The starting design was an antibody Fv modelled against acyl carrier protein from Rhodospirillales, with its loops lying across a largely acidic helix and the loop that follows it. All structures and binding outcomes described here were computed, not measured.

Target: MEEMQNDRDSVFQDICGFLEQYNRNKVEITGSTDLNSDLNIDSVAAMDIIMEVEDRYEIDIPINLVAELRTVDDLVSAVQKQKEAG

Starting design: VH: EVQLLESGGGLVQPGGSLRLSCAASGFNVVFFAMSWVRQAPGKGLEWVSSIIPYYPIGYYADSVKGRFTISRDNSKNTLYLQMNSLRAEDTAVYYCARKNNFNHSGETSGGVWGQGTTVTVSS VL: QAVLTQPASLSASPGASASLTCTLRSGFNIGLKGIYWYQQKPGSPPQYLLRYYKDSEKQQGSGVPSRFSGSKDASANAGILLISGLQSEDEADYYCMINHRGIMVFGGGTKLTVL

In silico complex, binder last:
Amino acid sequence: MEEMQNDRDSVFQDICGFLEQYNRNKVEITGSTDLNSDLNIDSVAAMDIIMEVEDRYEIDIPINLVAELRTVDDLVSAVQKQKEAG
Amino acid sequence: EVQLLESGGGLVQPGGSLRLSCAASGFNVVFFAMSWVRQAPGKGLEWVSSIIPYYPIGYYADSVKGRFTISRDNSKNTLYLQMNSLRAEDTAVYYCARKNNFNHSGETSGGVWGQGTTVTVSS
Amino acid sequence: QAVLTQPASLSASPGASASLTCTLRSGFNIGLKGIYWYQQKPGSPPQYLLRYYKDSEKQQGSGVPSRFSGSKDASANAGILLISGLQSEDEADYYCMINHRGIMVFGGGTKLTVL
Repeated sequence: MEEMQNDRDSVFQDICGFLEQYNRNKVEITGSTDLNSDLNIDSVAAMDIIMEVEDRYEIDIPINLVAELRTVDDLVSAVQKQKEAG
Repeated sequence: EVQLLESGGGLVQPGGSLRLSCAASGFNVVFFAMSWVRQAPGKGLEWVSSIIPYYPIGYYADSVKGRFTISRDNSKNTLYLQMNSLRAEDTAVYYCARKNNFNHSGETSGGVWGQGTTVTVSS
Repeated sequence: QAVLTQPASLSASPGASASLTCTLRSGFNIGLKGIYWYQQKPGSPPQYLLRYYKDSEKQQGSGVPSRFSGSKDASANAGILLISGLQSEDEADYYCMINHRGIMVFGGGTKLTVL
């Protein structure tokens, strides 16, 4: 339980690091932060981020999960799900 | 077994066109970032182009922008590189490469590369 | 622009060790990148050797001997490929690579000579 929460916290921090280049308004990024509406991340930038995340963890995030990603927490959960699968 | 097989290389005159193919087996190309990497005679490895998963969105090295187009045909599980306005400096062995992905265990990290197909641009 | 720089050549004796460096341009952090290493012999495609992210996240290519190992030197912003117990068949060109936003960034390659 604690190791899974610590892993989730580590994934969250990594993702925040990747997102910082898009955080032009310097908002506090939380799990509820919306990639499009809060960070102005369009579909091309979202795919760049997905590729960086996939490279960081060497995972494949299936298209059905990618299509459902709206928030930072969605992305964190997608990463954790794929790390468990592999 | 994951495999990539390039084809379509050959001799072409400057200003000509050529389409390279990369037939994939053991995985579905639509789900992976795929790349073309080339190596001119006696030179190092040079990234040429990549295509992102699911979308027909390609990235290109400055040296080939506007002349080369990366694409895939999901029904044939094949990646393509359309090369137009070819120049002598495009002469190289062209490799197809898949970005690595640990979710597909049993595959080595660092991806799979094909054996290459040779393009020679000469008068 | 992410750039990887490798020395053009390196020589070492059979049985010794070789340390091949791969330096990432200032302004980018090697600590955030997985470093991929490839071996290429004349007339052959590059062969994957290993990836190194950190000691708890590293992967050896299938059939690659354990005498090949990766590490990083954070102070130099560099990846390192260590080859111990050098053998004559280790004579080859060695390339490092990182992925950056879907782009493969290669070093210029190091020709390792085993004498």

Residues are numbered sequentially along each chain, not by an antibody scheme, and binder residues are marked VH or VL.

VL covered the helix, where VL K33 and VL R101 met target E52, VL N99 met target D55, and VL Y53 and VL E57 met target R56. Both chains converged on target E58 in the loop, through VL Y36, VL R51, VH N100 and VH F102. This design was the first incumbent, the running best against which a variant was compared.

Round 1 tried VH K99→R in CDR-H3, where the lysine only grazed target E54 and D55. Predicted binding was essentially unchanged, and the incumbent stayed. The arginine reached target D60 and formed a salt bridge, a reminder that a new charge pair need not bring a net gain.

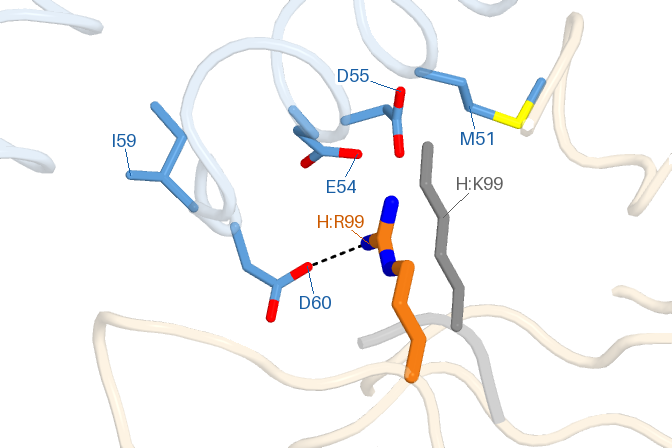
VH K99→R beside target M51, E54, D55, I59 and D60, with the old side chain in gray, the new one in orange and target residues in blue. Dashes in these pictures mark polar contacts in a single prediction; the text goes by what most predictions agree on, which may be fewer bonds.

Round 2 combined VH Y54→F, VH N100→T and VH N101→T. The tyrosine, in CDR-H2, had no lasting contact, while in CDR-H3, VH N100 hydrogen-bonded to target E58 and VH N101 brushed target E58 and D60. Predicted binding was weaker, and the mutations were dropped. The variant could not be placed reliably on the target, so its contacts offered no explanation.

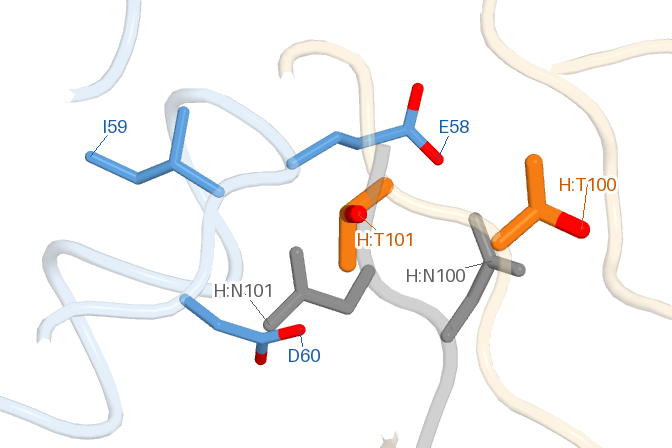
VH N100→T and VH N101→T with target E58, I59 and D60.

In round 3, VL N99→Y replaced a CDR-L3 asparagine that lay against target D55 and hydrogen-bonded to it. Predicted binding became far stronger, making this the incumbent. The tyrosine rested on D55 without that hydrogen bond, while the backbones of VL R101 and VL G102 now bonded to the aspartate. The broad ring probably seated the loop better, outweighing lost contacts with target Q21 and M51.

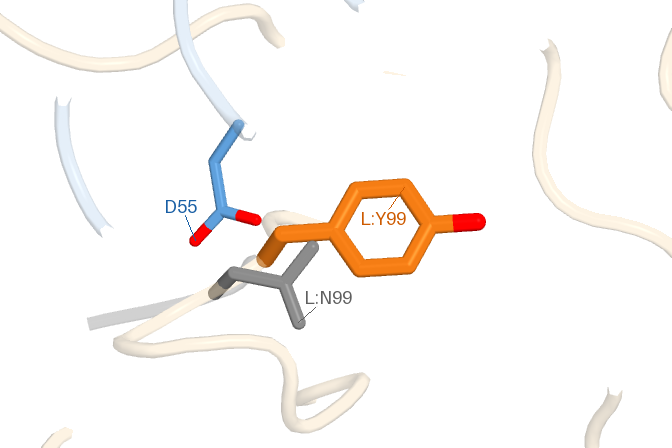
VL N99→Y with target D55.

Round 4 exchanged that ring on target D55 for a small branched side chain, VL Y99→V. This weakened predicted binding, so the tyrosine stayed. Valine still touched D55, but VH N100 lost its hold on target E58. A nonpolar contact alone was apparently no substitute for the size and shape of tyrosine.

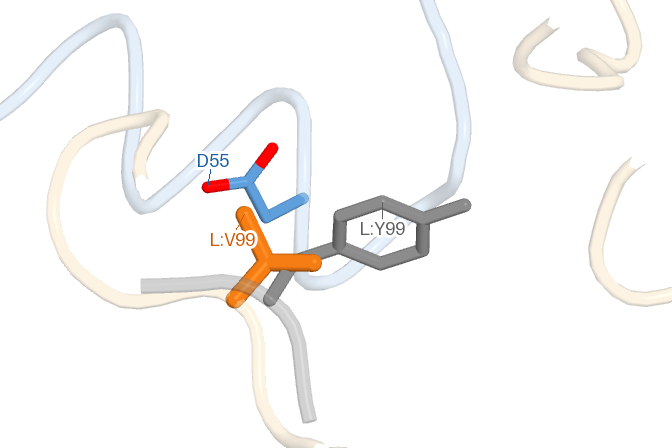
VL Y99→V with target D55.

Round 5 paired VH N101→H with VL Y99→H. In the incumbent, the asparagine hydrogen-bonded to target D60 and the tyrosine lay on target D55. The pair gave weaker predicted binding and was set aside. Each histidine kept its predecessor's contact, but the CDR-L3 backbone bonds to D55 disappeared. That fitted a loop-seating role for tyrosine, although either mutation could have been responsible.

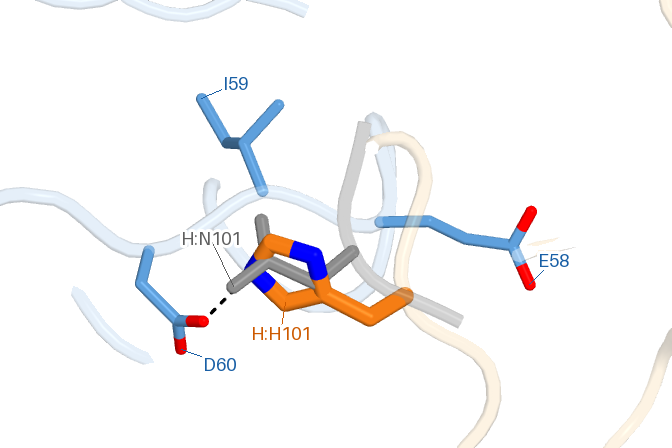
VH N101→H with target E58, I59 and D60.

Round 6 introduced VH S109→R and VL G102→M. The CDR-H3 serine had hydrogen-bonded to target E58, and the CDR-L3 glycine had bonded through its backbone to target D55. Predicted binding was far weaker, and neither was kept. The arginine formed a salt bridge with E58 and the methionine met target M51, but the whole pose shifted, breaking the hydrogen bonds from VH N100 and VH F102 to E58. One or both positions probably lacked room for a long side chain.

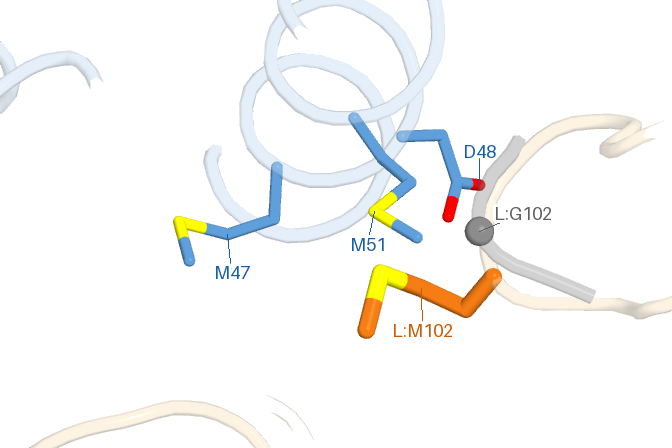
VL G102→M with target M47, D48 and M51, the old binder overlaid on the new pose.

Round 7 brought together VH N100→K, VL Y53→H and VL H100→K. The original residues hydrogen-bonded to target E58, R56 and E52, respectively. Predicted binding held about level, leaving the incumbent in place. VH K100 made a salt bridge with E58, VL H53 preserved the tyrosine's bond and packing with R56, and VL K100 only skimmed target E52 and D55. Small gains and losses may have cancelled.

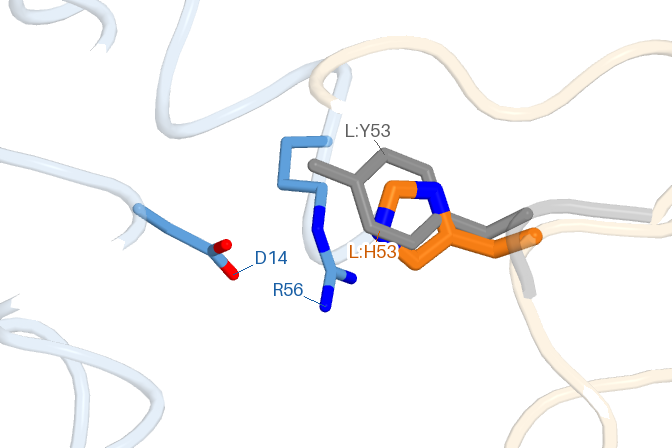
VL Y53→H with target D14 and R56.

Round 8 tested VL E57→A in CDR-L2, where the glutamate formed a salt bridge with target R56. The result was weaker predicted binding, and the glutamate was retained. Alanine made only a glancing contact with target E58, and the hydrogen bonds from VH N100 to E58 and from VL H100 to target E52 also went. Even on this acidic surface, a negative charge seemed useful where it faced an arginine.

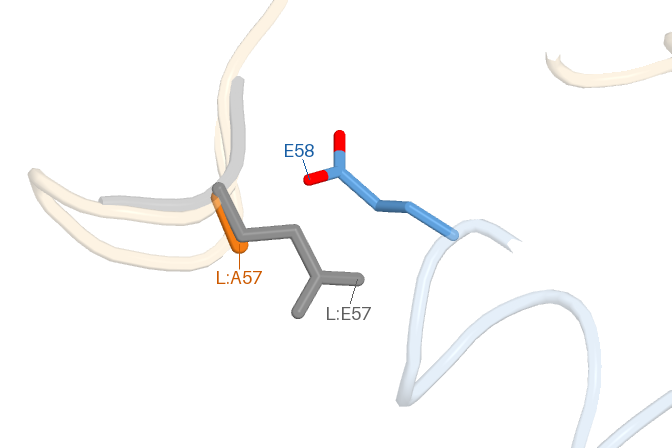
VL E57→A with target E58, the old binder overlaid on the new pose.

Round 9 joined VL L32→Q to VL R51→K. The CDR-L1 leucine lay against target G17 and F18. The framework arginine formed a salt bridge with target E58 and bonded to the backbone of target R56, close to that residue's positive charge. Predicted binding was stronger, and both mutations entered the incumbent. Glutamine stayed against F18 and added a hydrogen bond to the G17 backbone, while lysine kept the E58 bridge without approaching R56. The new bond, reduced repulsion or both could have accounted for the gain.

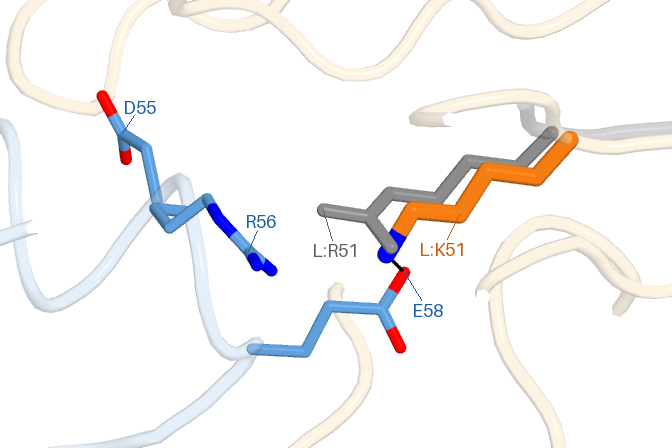
VL R51→K with target D55, R56 and E58.

In round 10, VL Y36→K and VL Y53→D replaced tyrosines that hydrogen-bonded to target E58 and R56, respectively. Binding was predicted to be weaker, so both tyrosines remained. Each new residue formed a salt bridge with the same partner, but the aspartate sat near the like charge of target D14, and VH N100 and VH S109 lost their bonds to E58. Repulsion and the disturbed network may have cost more than the charge pairs supplied.

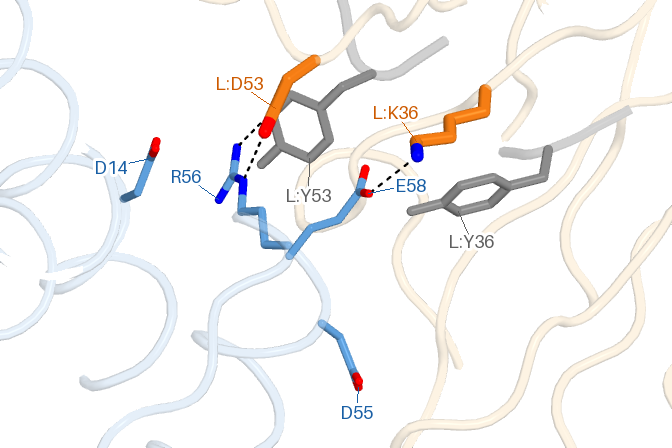
VL Y53→D and VL Y36→K with target D14, D55, R56 and E58.

Round 11 made the single mutation VH S109→Y, at the serine bonded to target E58. Predicted binding weakened, and the serine stayed. Tyrosine made scant contact with E58, suggesting that a hydroxyl on a long, rigid side chain could not take up the position available to serine.

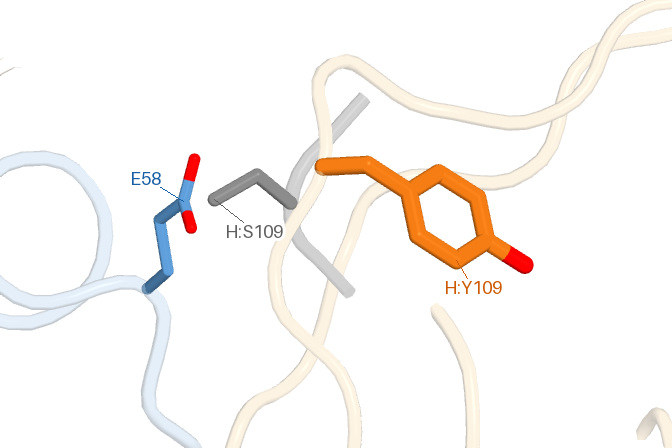
VH S109→Y with target E58.

Round 12 tried VH N101→L, whose asparagine only lightly touched target E58, I59 and D60 in this incumbent. The variant was dropped for weaker predicted binding. Leucine settled against I59, but neighboring VH N100 no longer packed against E58. The added hydrophobic contact may have come at the expense of the loop's fit.

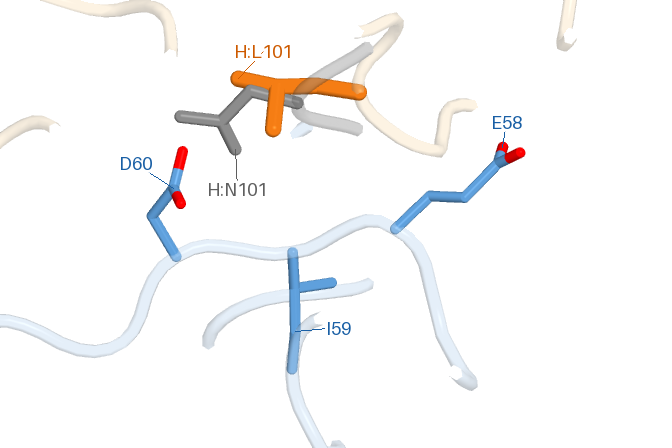
VH N101→L with target E58, I59 and D60.

Round 13 replaced the same lightly engaged asparagine through VH N101→Y. Predicted binding was far weaker, and the incumbent stood. Tyrosine lay against target I59 and D60 and hydrogen-bonded to D60, so the contacts did not explain the loss. Together with the leucine result, it suggested that this position tolerated bulk poorly.

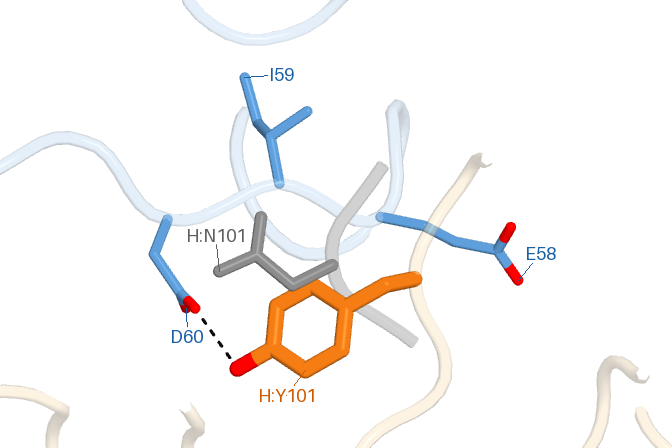
VH N101→Y with target E58, I59 and D60.

Round 14 combined VH I52→R in CDR-H2 with the reversion VL K51→R. The isoleucine had no consistent partner, and the lysine formed a salt bridge with target E58. There was little change in predicted binding, and the incumbent was kept. VH R52 formed a salt bridge with target E54 and bonded to the backbone of target I61. VL R51 regained its backbone bond to target R56, along with the nearby like charge, and touched E58 without a salt bridge. A gain at one site may have offset a loss at the other.

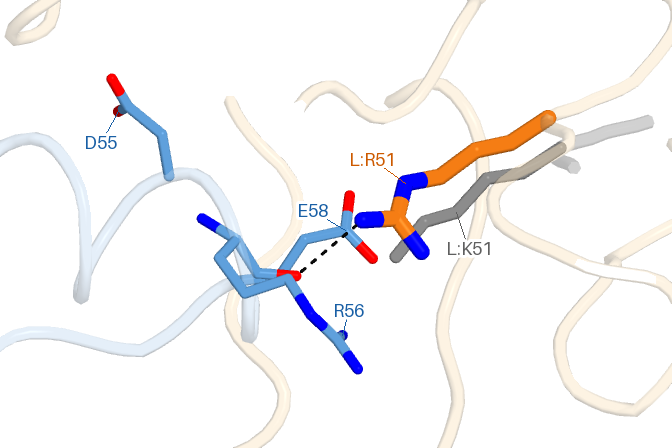
VL K51→R with target D55, R56 and E58.

Round 15 applied VH I52→R, VH K99→R and VL K51→R together. In the incumbent, the isoleucine lacked a steady contact, while VH K99 and VL K51 formed salt bridges with target D55 and E58, respectively. Predicted binding came out stronger, and all three were adopted. VH R52 and VL R51 made the same contacts as in round 14, and VH R99 both paired with D55 and packed against it. Only VH K99→R separated the two variants, so its broad guanidinium group plausibly supplied the improvement. The same mutation had been neutral in round 1, which suggested that its value depended on the surrounding residues.

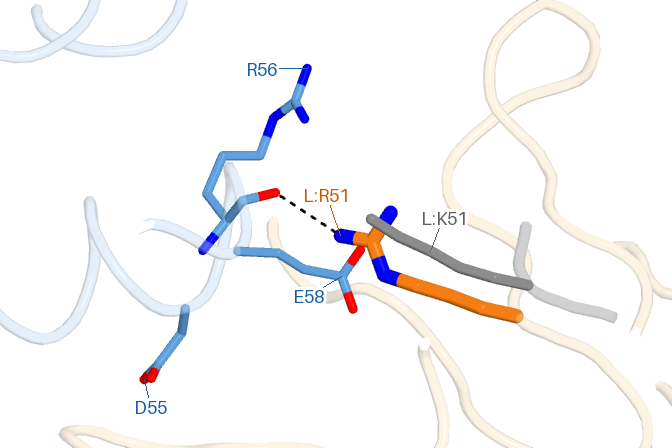
VL K51→R with target D55, R56 and E58.

The round 15 variant was the best of the series, with far stronger predicted binding than the start and a confidently modelled interface. It carried VH I52→R, VH K99→R, VL L32→Q and VL N99→Y, with VL position 51 back at its original arginine.

Final design: VH: EVQLLESGGGLVQPGGSLRLSCAASGFNVVFFAMSWVRQAPGKGLEWVSSIRPYYPIGYYADSVKGRFTISRDNSKNTLYLQMNSLRAEDTAVYYCARRNNFNHSGETSGGVWGQGTTVTVSS VL: QAVLTQPASLSASPGASASLTCTLRSGFNIGQKGIYWYQQKPGSPPQYLLRYYKDSEKQQGSGVPSRFSGSKDASANAGILLISGLQSEDEADYYCMIYHRGIMVFGGGTKLTVL

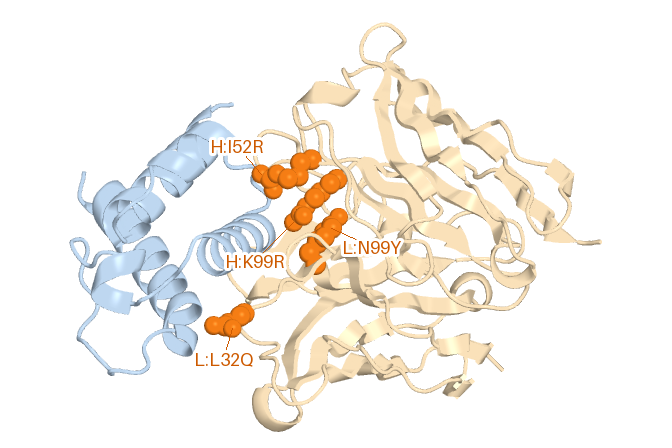
The final complex, with the target in pale blue, the binder in pale orange and side chains that differ from the start as orange spheres.

Against this target, the predictions favored an interface centered on target D55 and E58. D55 was best served by tyrosine at VL 99, backbone bonds from VL R101 and VL G102, and, in the final setting, arginine at VH 99. E58 was held by hydrogen bonds from VL Y36, the small VH S109 and the backbone of VH F102. Around this center, the favored design placed VH R52 against target E54 and VL R101 against target D48 and E52. It met target R56 with the acidic VL E57 and a hydrogen-bonding ring at VL 53, and offered the polar VL Q32 to the backbone of target G17.

The predictions disfavored bulky residues at VH 101 and VH 109, a smaller residue at VL 99 and removal of the charge at VL 57. Combined mutations also argued for caution in enlarging VL G102 or replacing VL Y36 and VL Y53 with charged residues. An added salt bridge was not enough by itself, particularly when the hydrogen bonds around target E58 were lost in the exchange.